Client: The target is a DUF2958 domain-containing protein, possibly just one domain of it, with this sequence: MIEIQRERRGYDFVPTEATEWAKLYSTENVKAGEKLLVAHYFIGGMDWYVAEIDVEASLAFGYAMLRQGGDEWGYFSLDELEKIAVHPIAVVERDLYWTPKPAREVLPPEAWDWGE

My starting design is a 93-residue minibinder: SKEEFVEKLIEVVILLLEGNLFEAQELFEEVVEELKKKFNKEEAKEILEDFREEAKKNKKIQELLEKYGGGIRKMMQKVVEQMFAEILEELSQ

Modelled complex:
């Protein structure tokens, strides 16, 4: 992907460690609440949690919390997230203090048994 | 009034925390343009200082921050500081 806010952020939007994250479709047999959330992206009150990634496609599977009734598991483009902004006061940030953890430790109970 | 502008800047933060990104963007742009028309840099700085202090004690902001945890608190201070910097930059033109 091409980052347009890289200098503003001062860090890589998709880190080199992403090559070690679960690949798309690789956690299909893991219950939603047990899926490991390897990254957290946010802007204001909106959040995206990554469970699986295709680094070359900049495509993630995870849980999006968009706050207007749009909280759900699904696919989202990290290339598109990188370009979301409230100019000039906020851009989507990668949570640099995030440690990987099971979805049940972060997400509300309605997210834990998705796809069952 | 200066108080009216402080209230609008607080609403920008509330809209952002509620996930109303487009509305936050529109209101911020509107407030910047109105400040440029009505105040010099020193007067705008007073409004921004008042905004910074009022944002710390605003009950709605406190409620929203409690829902989202500590990482978002650090980010919101960064947002407030960038609102401050942007407005002063715009008034320097």
């Amino acid at each position: 992907m091409i980052e347009i806010q890289r200098e503003r952020r001062g860090y890589d939007f998709v880190p080199t460690e992403a090559t070690e994250w679960a690949k798309l479709y690789s956690t299909e047999n893991v219950k939603a609440g047990e899926k490991l959330l390897v990254a957290h992206y946010f802007i204001g009150g909106m959040d995206w949690y990554v469970a699986e990634i295709d680094v070359e496609a900049s495509l993630a599977f995870g849980y999006a919390m968009l706050r207007q009734g749009g909280d759900e598991w699904g696919y989202f483009s990290l290339d598109e997230l990188e370009k979301i902004a409230v100019h000039p006061i906020a851009v989507v940030e990668r949570d640099l203090y995030w440690t990987p953890k099971p979805a049940r430790e972060v997400l509300p109970p309605e997210a834990w048994d998705w796809g069952e | 009034s200066k108080e009216e502008f402080v209230e609008k800047l607080i609403e920008v933060v509330i809209l952002l925390l509620e996930g109303n990104l487009f509305e936050a963007q529109e209101l911020f742009e509107e407030v910047v343009e109105e400040l440029k028309k009505k105040f010099n840099k020193e007067e705008a700085k007073e409004i921004l200082e008042d905004f910074r202090e009022e944002a710390k004690k605003n009950k709605k902001i406190q409620e929203l921050l409690e829902k989202y945890g500590g990482g978002i608190r650090k980010m919101m201070q960064k947002v407030v500081e960038q609102m401050f910097a942007e407005i002063l930059e715009e008034l320097s033109q």

What is the site like?

Consultant: It centres on two stretches of the target's strands and loops, Phe42 to Asp47 and Ile84 to Glu93, with Arg8, Arg67, Gln68 and Tyr97 also involved. Every structure and binding effect here comes from calculation rather than experiment.

Client: What about methionine in place of the binder's Leu17, with tryptophan in place of Gln82?

Consultant: Leu17 grazes target Gly44 and Gly45, and Gln82 rests against target Ile89. Predicted binding is essentially unchanged, so neither edit is kept. Met17 makes a backbone hydrogen bond to target Gly45, and Trp82 reaches target Arg8 as well as Ile89, without evident benefit.

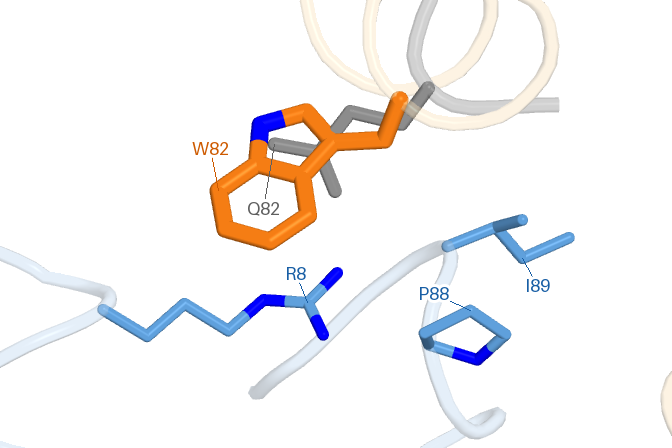
Tryptophan in place of Gln82 near target Arg8, Pro88 and Ile89, with the old side chain gray, the new one orange and target residues blue. Throughout, dashed lines are the polar contacts of just the one model drawn; the text goes by what most predictions agree on, which may be fewer bonds.

Client: And arginine in place of Lys74, with tyrosine in place of Glu86?

Consultant: Both sit in the binder's fifth helix, where Lys74 has no lasting target contact and Glu86 meets target Pro88. The pair is predicted to strengthen binding greatly and becomes the best design so far. Arg74 brushes target Tyr97, and Tyr86 lies against target Pro88. An aromatic ring probably suits proline better than a carboxylate does, though the credit is shared.

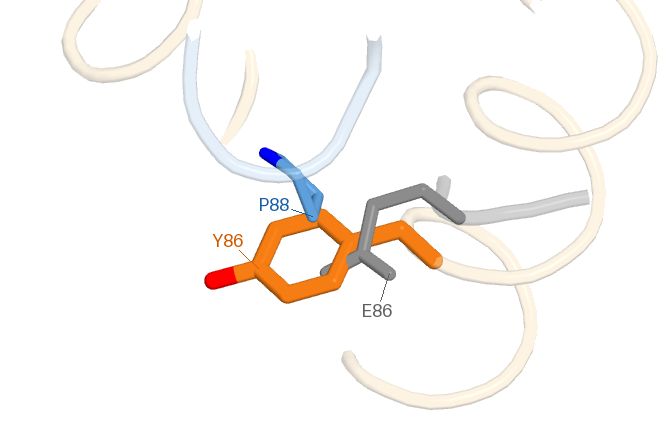
Tyrosine in place of Glu86, beside target Pro88.

Client: On that design, what does histidine in place of Leu16 do?

Consultant: This first-helix leucine touches target Gly44, Val86 and Ala90, and bonds to Gly45 backbone to backbone. The edit is predicted to weaken binding severely, and no reliable bound arrangement emerges. A polar ring probably fits this nonpolar spot poorly.

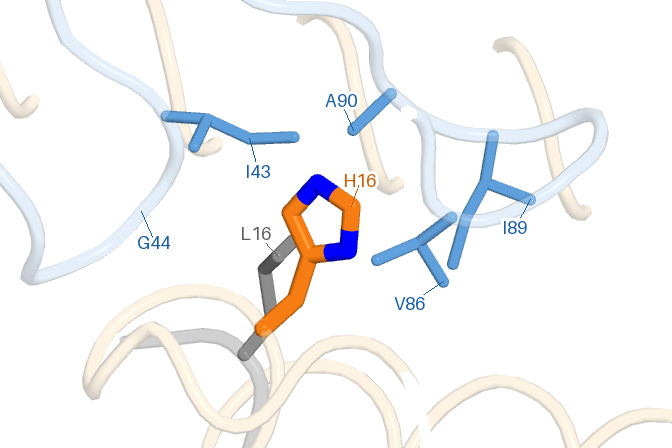
Histidine in place of Leu16, overlaid on the earlier pose, near target Gly44, Val86 and Ala90.

Client: Valine in place of Asn20, with leucine in place of Gln82?

Consultant: The binder's loop residue Asn20 hydrogen-bonds to target Gln68, while Gln82 now touches target Arg8 and Ile89. Together the edits are predicted to weaken binding. Val20 only skims target Gln68, and Leu82 keeps Ile89 but loses Arg8. Either loss could be responsible.

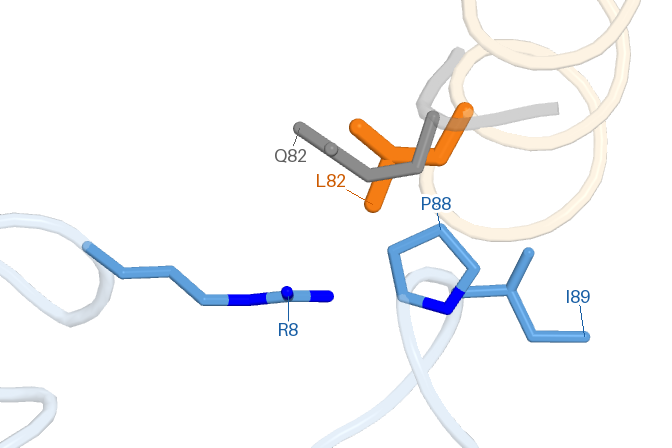
Leucine in place of Gln82, near target Arg8, Pro88 and Ile89.

Client: How about lysine in place of Glu18, with tyrosine in place of Leu21?

Consultant: Glu18 lightly touches target Arg67, and Leu21, in the second helix, nestles among target Ile43, Met46 and Val86. This mutant is predicted to weaken binding sharply, leaving its placement uncertain. Lysine may repel the arginine, or tyrosine may crowd the hydrophobic patch.

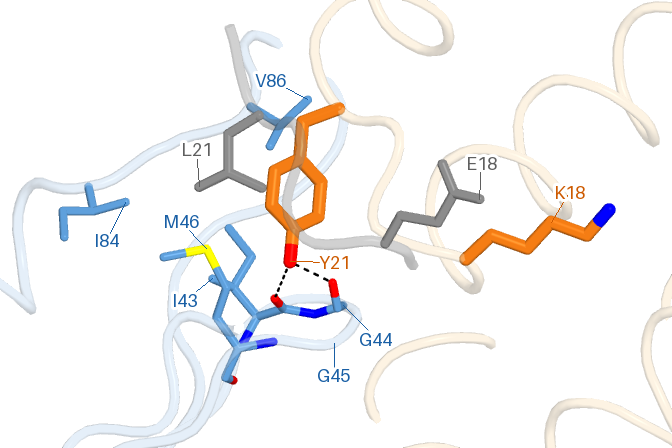
Tyrosine in place of Leu21, from the mutant with lysine in place of Glu18, near target Ile43, Met46 and Val86.

Client: Histidine in place of Gln25, with isoleucine in place of Arg74?

Consultant: Gln25 lies along target Val86 and His87 and hydrogen-bonds to the latter's backbone; Arg74 just reaches target Tyr97. The pair is predicted to weaken binding a great deal. Ile74 sits against target Tyr97, but His25 makes only glancing contact, and binder residues 72 and 75 each lose a contact. The missing hydrogen bond is a plausible contributor.

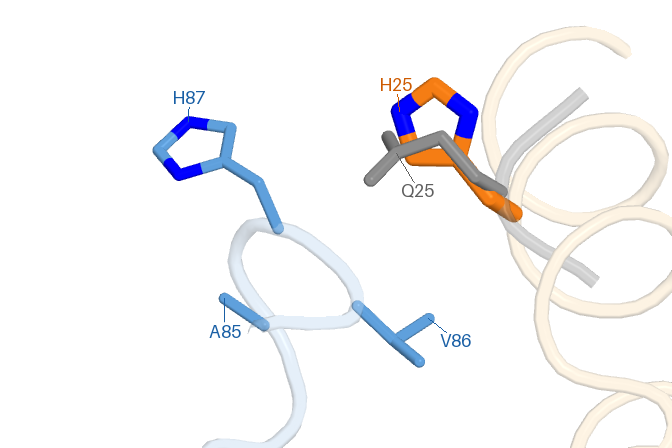
Histidine in place of Gln25, beside target Ala85, Val86 and His87.

Client: What happens with leucine in place of Gly19?

Consultant: That loop glycine faintly contacts target Gly45, Met46 and Gln68. Leucine is predicted to weaken binding drastically, with no dependable docking to inspect. The gap is probably too tight for so large a side chain.

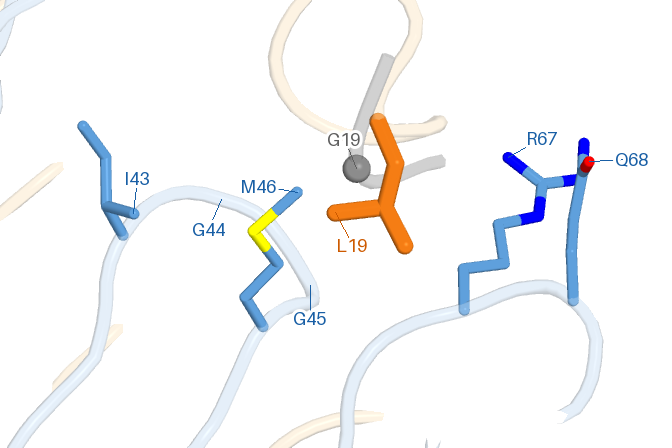
Leucine in place of Gly19, near target Gly45, Met46, Arg67 and Gln68.

Client: Methionine in place of Leu17, this time with arginine in place of Lys78?

Consultant: Leu17 here has a backbone hydrogen bond to target Gly45, and Lys78 forms a salt bridge with target Glu93. The combination is predicted to weaken binding. Met17 preserves its bond, but Arg78 finds no stable partner, and the binder's Gln82 leaves target Arg8. Those losses may explain it; keeping a charge does not guarantee keeping its salt bridge.

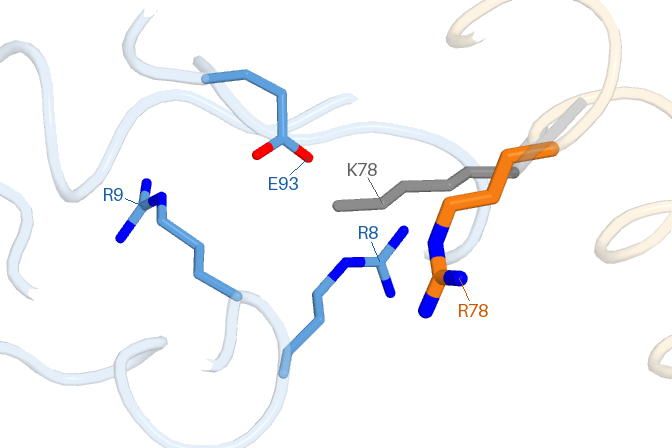
Arginine in place of Lys78, with target Arg8, Arg9 and Glu93.

Client: And asparagine in place of Gln82, by itself?

Consultant: Gln82 spans target Arg8 and Ile89. Shortening it is predicted to weaken binding. Asn82 gains a hydrogen bond to the backbone of target Ile89 but loses Arg8. Reach may matter, since leucine also misses that arginine, whereas tryptophan touches it in a mutant that holds level.

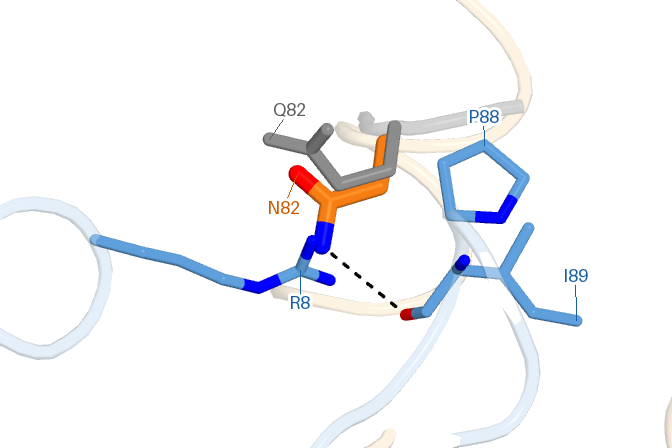
Asparagine in place of Gln82, near target Arg8, Pro88 and Ile89.

Client: Tryptophan in place of Ile72, with isoleucine in place of Met75?

Consultant: In the fifth helix, Ile72 touches target Gly44, and Met75 covers target Phe42, Ile43 and Gly44. These edits are predicted to weaken binding substantially. Trp72 now covers those three, and Ile75 meets target Phe42 and Glu93. The binder's Leu16 and Gln25 both lose their hydrogen bonds, suggesting that the new shapes unseat the wider interface.

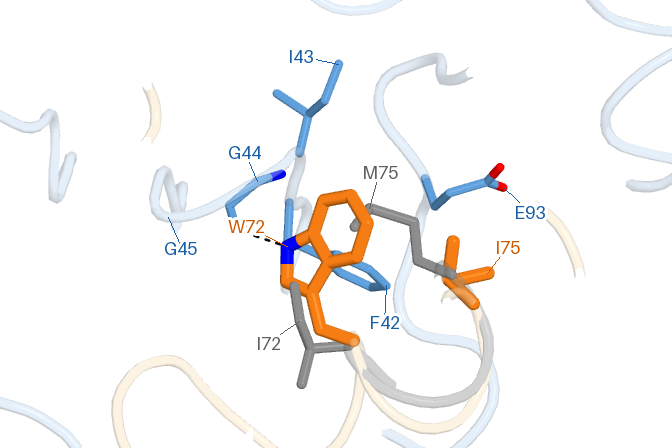
Isoleucine in place of Met75 and tryptophan in place of Ile72, near target Phe42, Ile43, Gly44 and Glu93.

Client: Alanine in place of Gly19, with glutamine in place of Met75?

Consultant: Gly19 has only light contact with target Gly45, Met46 and Gln68, and Met75 lies over target Phe42 to Gly44. This mutant is predicted to strengthen binding markedly, making it the best design so far. Ala19 fits against target Gly45, Met46 and Arg67. Gln75 keeps target Phe42 and hydrogen-bonds to the backbones of Gly44 and Val91, although the binder's Leu16 and Leu17 give up some contacts. A methyl may fill the gap that leucine overfills, while the amide satisfies exposed backbone, but neither edit is isolated.

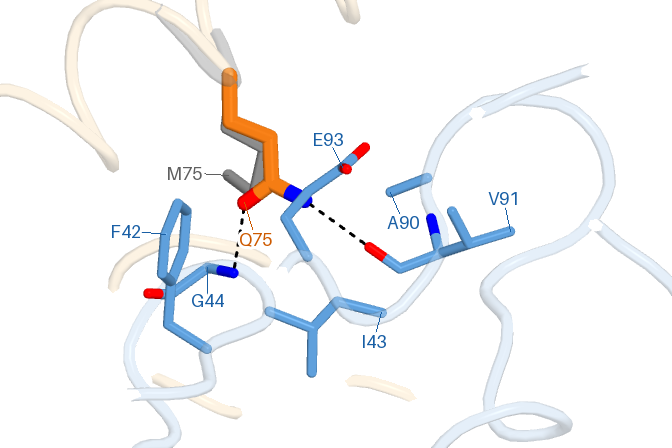
Glutamine in place of Met75, near target Phe42, Gly44 and Val91.

Client: From there, tyrosine in place of Leu21, with tryptophan in place of Phe28?

Consultant: Leu21 sits among target Ile43, Met46 and Val86, and Phe28, further along the second helix, lies against target Pro88 and Ile89. Enlarging both is predicted to weaken binding heavily. Tyr21 trades target Ile43 for Ile84. Trp28 adds a hydrogen bond to the backbone of target His87, but the binder's Gln25 stops lying against that histidine. Both tyrosine mutants at 21 fare badly, which hints at crowding, though each carries another edit.

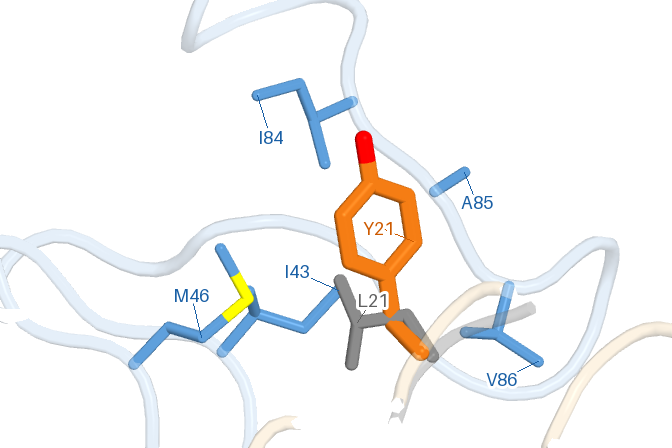
Tyrosine in place of Leu21, among target Ile43, Met46, Ile84 and Val86.

Client: Valine in place of Phe28, with lysine in place of Gln75?

Consultant: Phe28 covers target Pro88 and Ile89; Gln75 touches target Phe42 and bonds to Gly44 and Val91. The two changes are predicted to weaken binding. Val28 loses target Pro88. Lys75 gains a salt bridge with target Asp47, but drops the Val91 bond and comes near the like-charged Arg67. The binder's Val79 and Gln82 also leave target Ile89, so the losses seem to outweigh the new charge pairing.

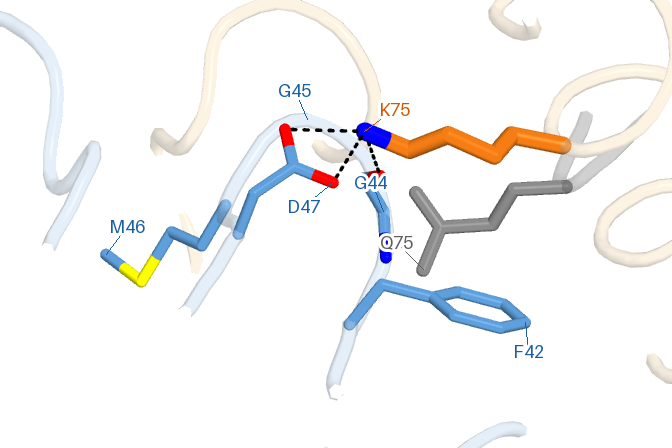
Lysine in place of Gln75, with the old binder overlaid on the new pose, near target Phe42, Gly44 and Asp47.

Client: What of aspartate in place of Val79?

Consultant: This fifth-helix valine leans on target Ile89. Aspartate is predicted to weaken binding. It touches target Ile89 and Ala90, while the binder's Gln25 loses its hold on target His87. Setting a charge against nonpolar side chains is probably costly.

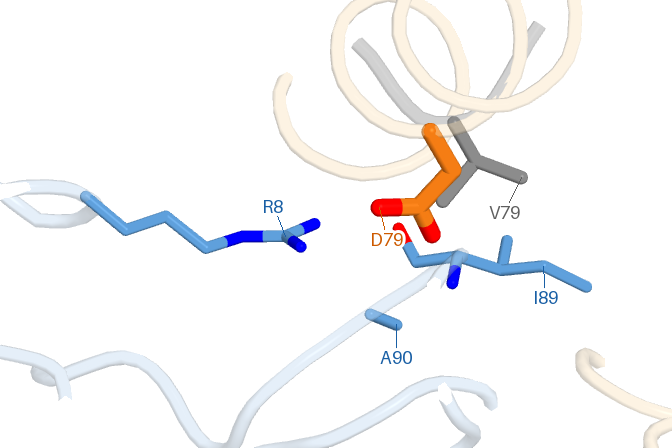
Aspartate in place of Val79, near target Arg8, Ile89 and Ala90.

Client: Methionine in place of both Gln25 and Ile72?

Consultant: Gln25 touches target Val86 and bonds to His87, while Ile72 now meets target Phe42 and Gly44. The double edit is predicted to weaken binding. Met72 keeps the same neighbours, but Met25 retains only target Val86. As with histidine at 25, the lost hydrogen bond is a likely factor.

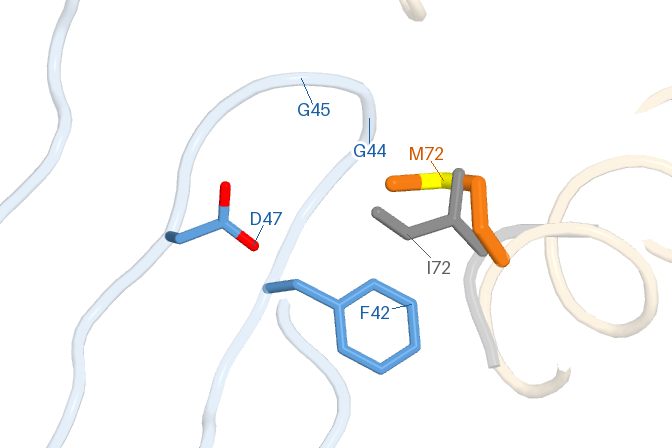
Methionine in place of Ile72, near target Phe42, Gly44 and Asp47.

Client: And methionine in place of both Leu21 and Arg74?

Consultant: Leu21 occupies the patch of target Ile43, Met46 and Val86, and Arg74 now lies against target Tyr97. This too is predicted to weaken binding. Both methionines keep those partners, and although the binder's Gln82 loses target Ile89, the contacts offer no clear explanation.

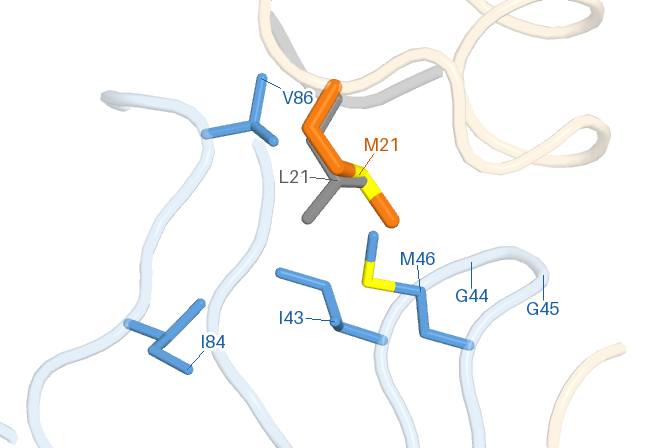
Methionine in place of Leu21, among target Ile43, Met46 and Val86.

Client: Valine in place of Ile72?

Consultant: Ile72 rests on target Phe42 and Gly44. Trimming it is predicted to strengthen binding, and this becomes the best design so far. Val72 touches the same residues, so contacts alone don't explain the gain. A smaller side chain may let the helix settle closer, consistent with the poorer tryptophan and methionine mutants.

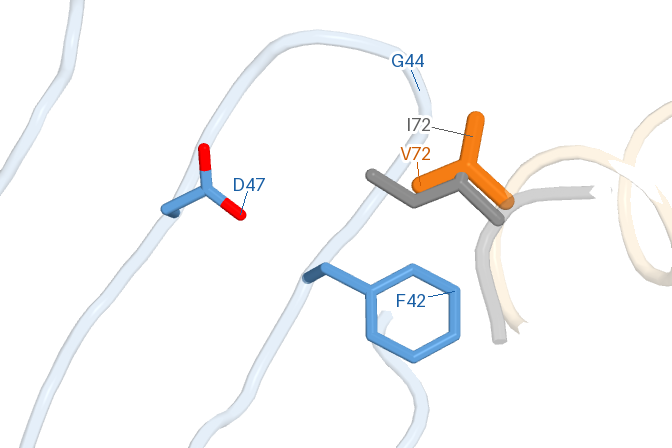
Valine in place of Ile72, near target Phe42, Gly44 and Asp47.

Client: Tyrosine in place of Phe5, with serine in place of Asp50?

Consultant: These sit in the binder's first and third helices, and neither has a persistent target contact. The edits are predicted to leave binding about the same and are not kept. The replacements also stay clear of the target, which probably explains it.

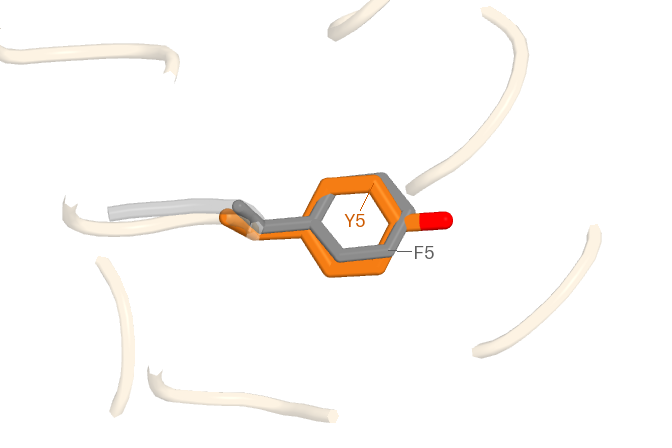
Tyrosine in place of Phe5, with no target residue close enough to draw.

Client: Which design comes out best overall?

Consultant: The one carrying Ala19, Val72, Arg74, Gln75 and Tyr86. Its modelled interface is confident, and the five edits together are predicted to strengthen binding greatly over the start. Its sequence is: SKEEFVEKLIEVVILLLEANLFEAQELFEEVVEELKKKFNKEEAKEILEDFREEAKKNKKIQELLEKYGGGVRRQMQKVVEQMFAYILEELSQ

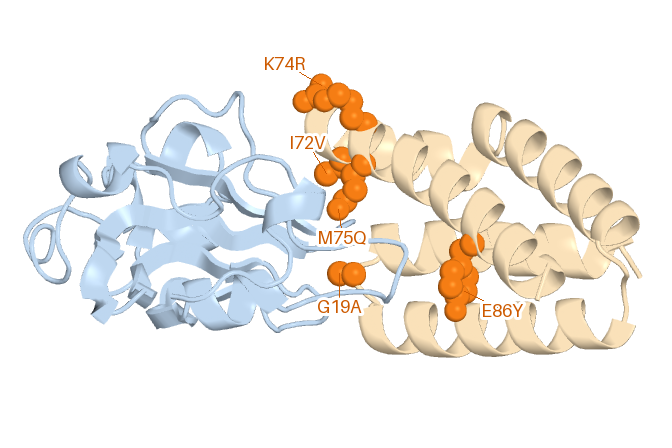
The final complex, with the target pale blue, the binder pale orange and side chains that differ from the start as orange spheres.

Client: So what does this target want from a binder?

Consultant: The predictions favor closely fitted nonpolar side chains: leucines at binder positions 16 and 21 around target Val86, with Phe28, Val79, Met83 and Tyr86 over target Pro88 and Ile89. Near the target's Gly44 and Gly45 loop, they favor small residues, alanine at 19 and valine at 72.

They also favor neutral amides that reach their partners: binder Gln25 to the backbone of target His87, Gln75 to those of target Gly44 and Val91, Asn20 to target Gln68, and Gln82 to target Arg8. The binder's Arg74 lies against target Tyr97. Several of these preferences come from paired edits, so they are less certain individually.

The predictions argue against bulk at binder positions 19, 21 and 72, histidine at 16, a negative charge at 79, a shorter side chain at 82, and giving up the hydrogen bond at 25.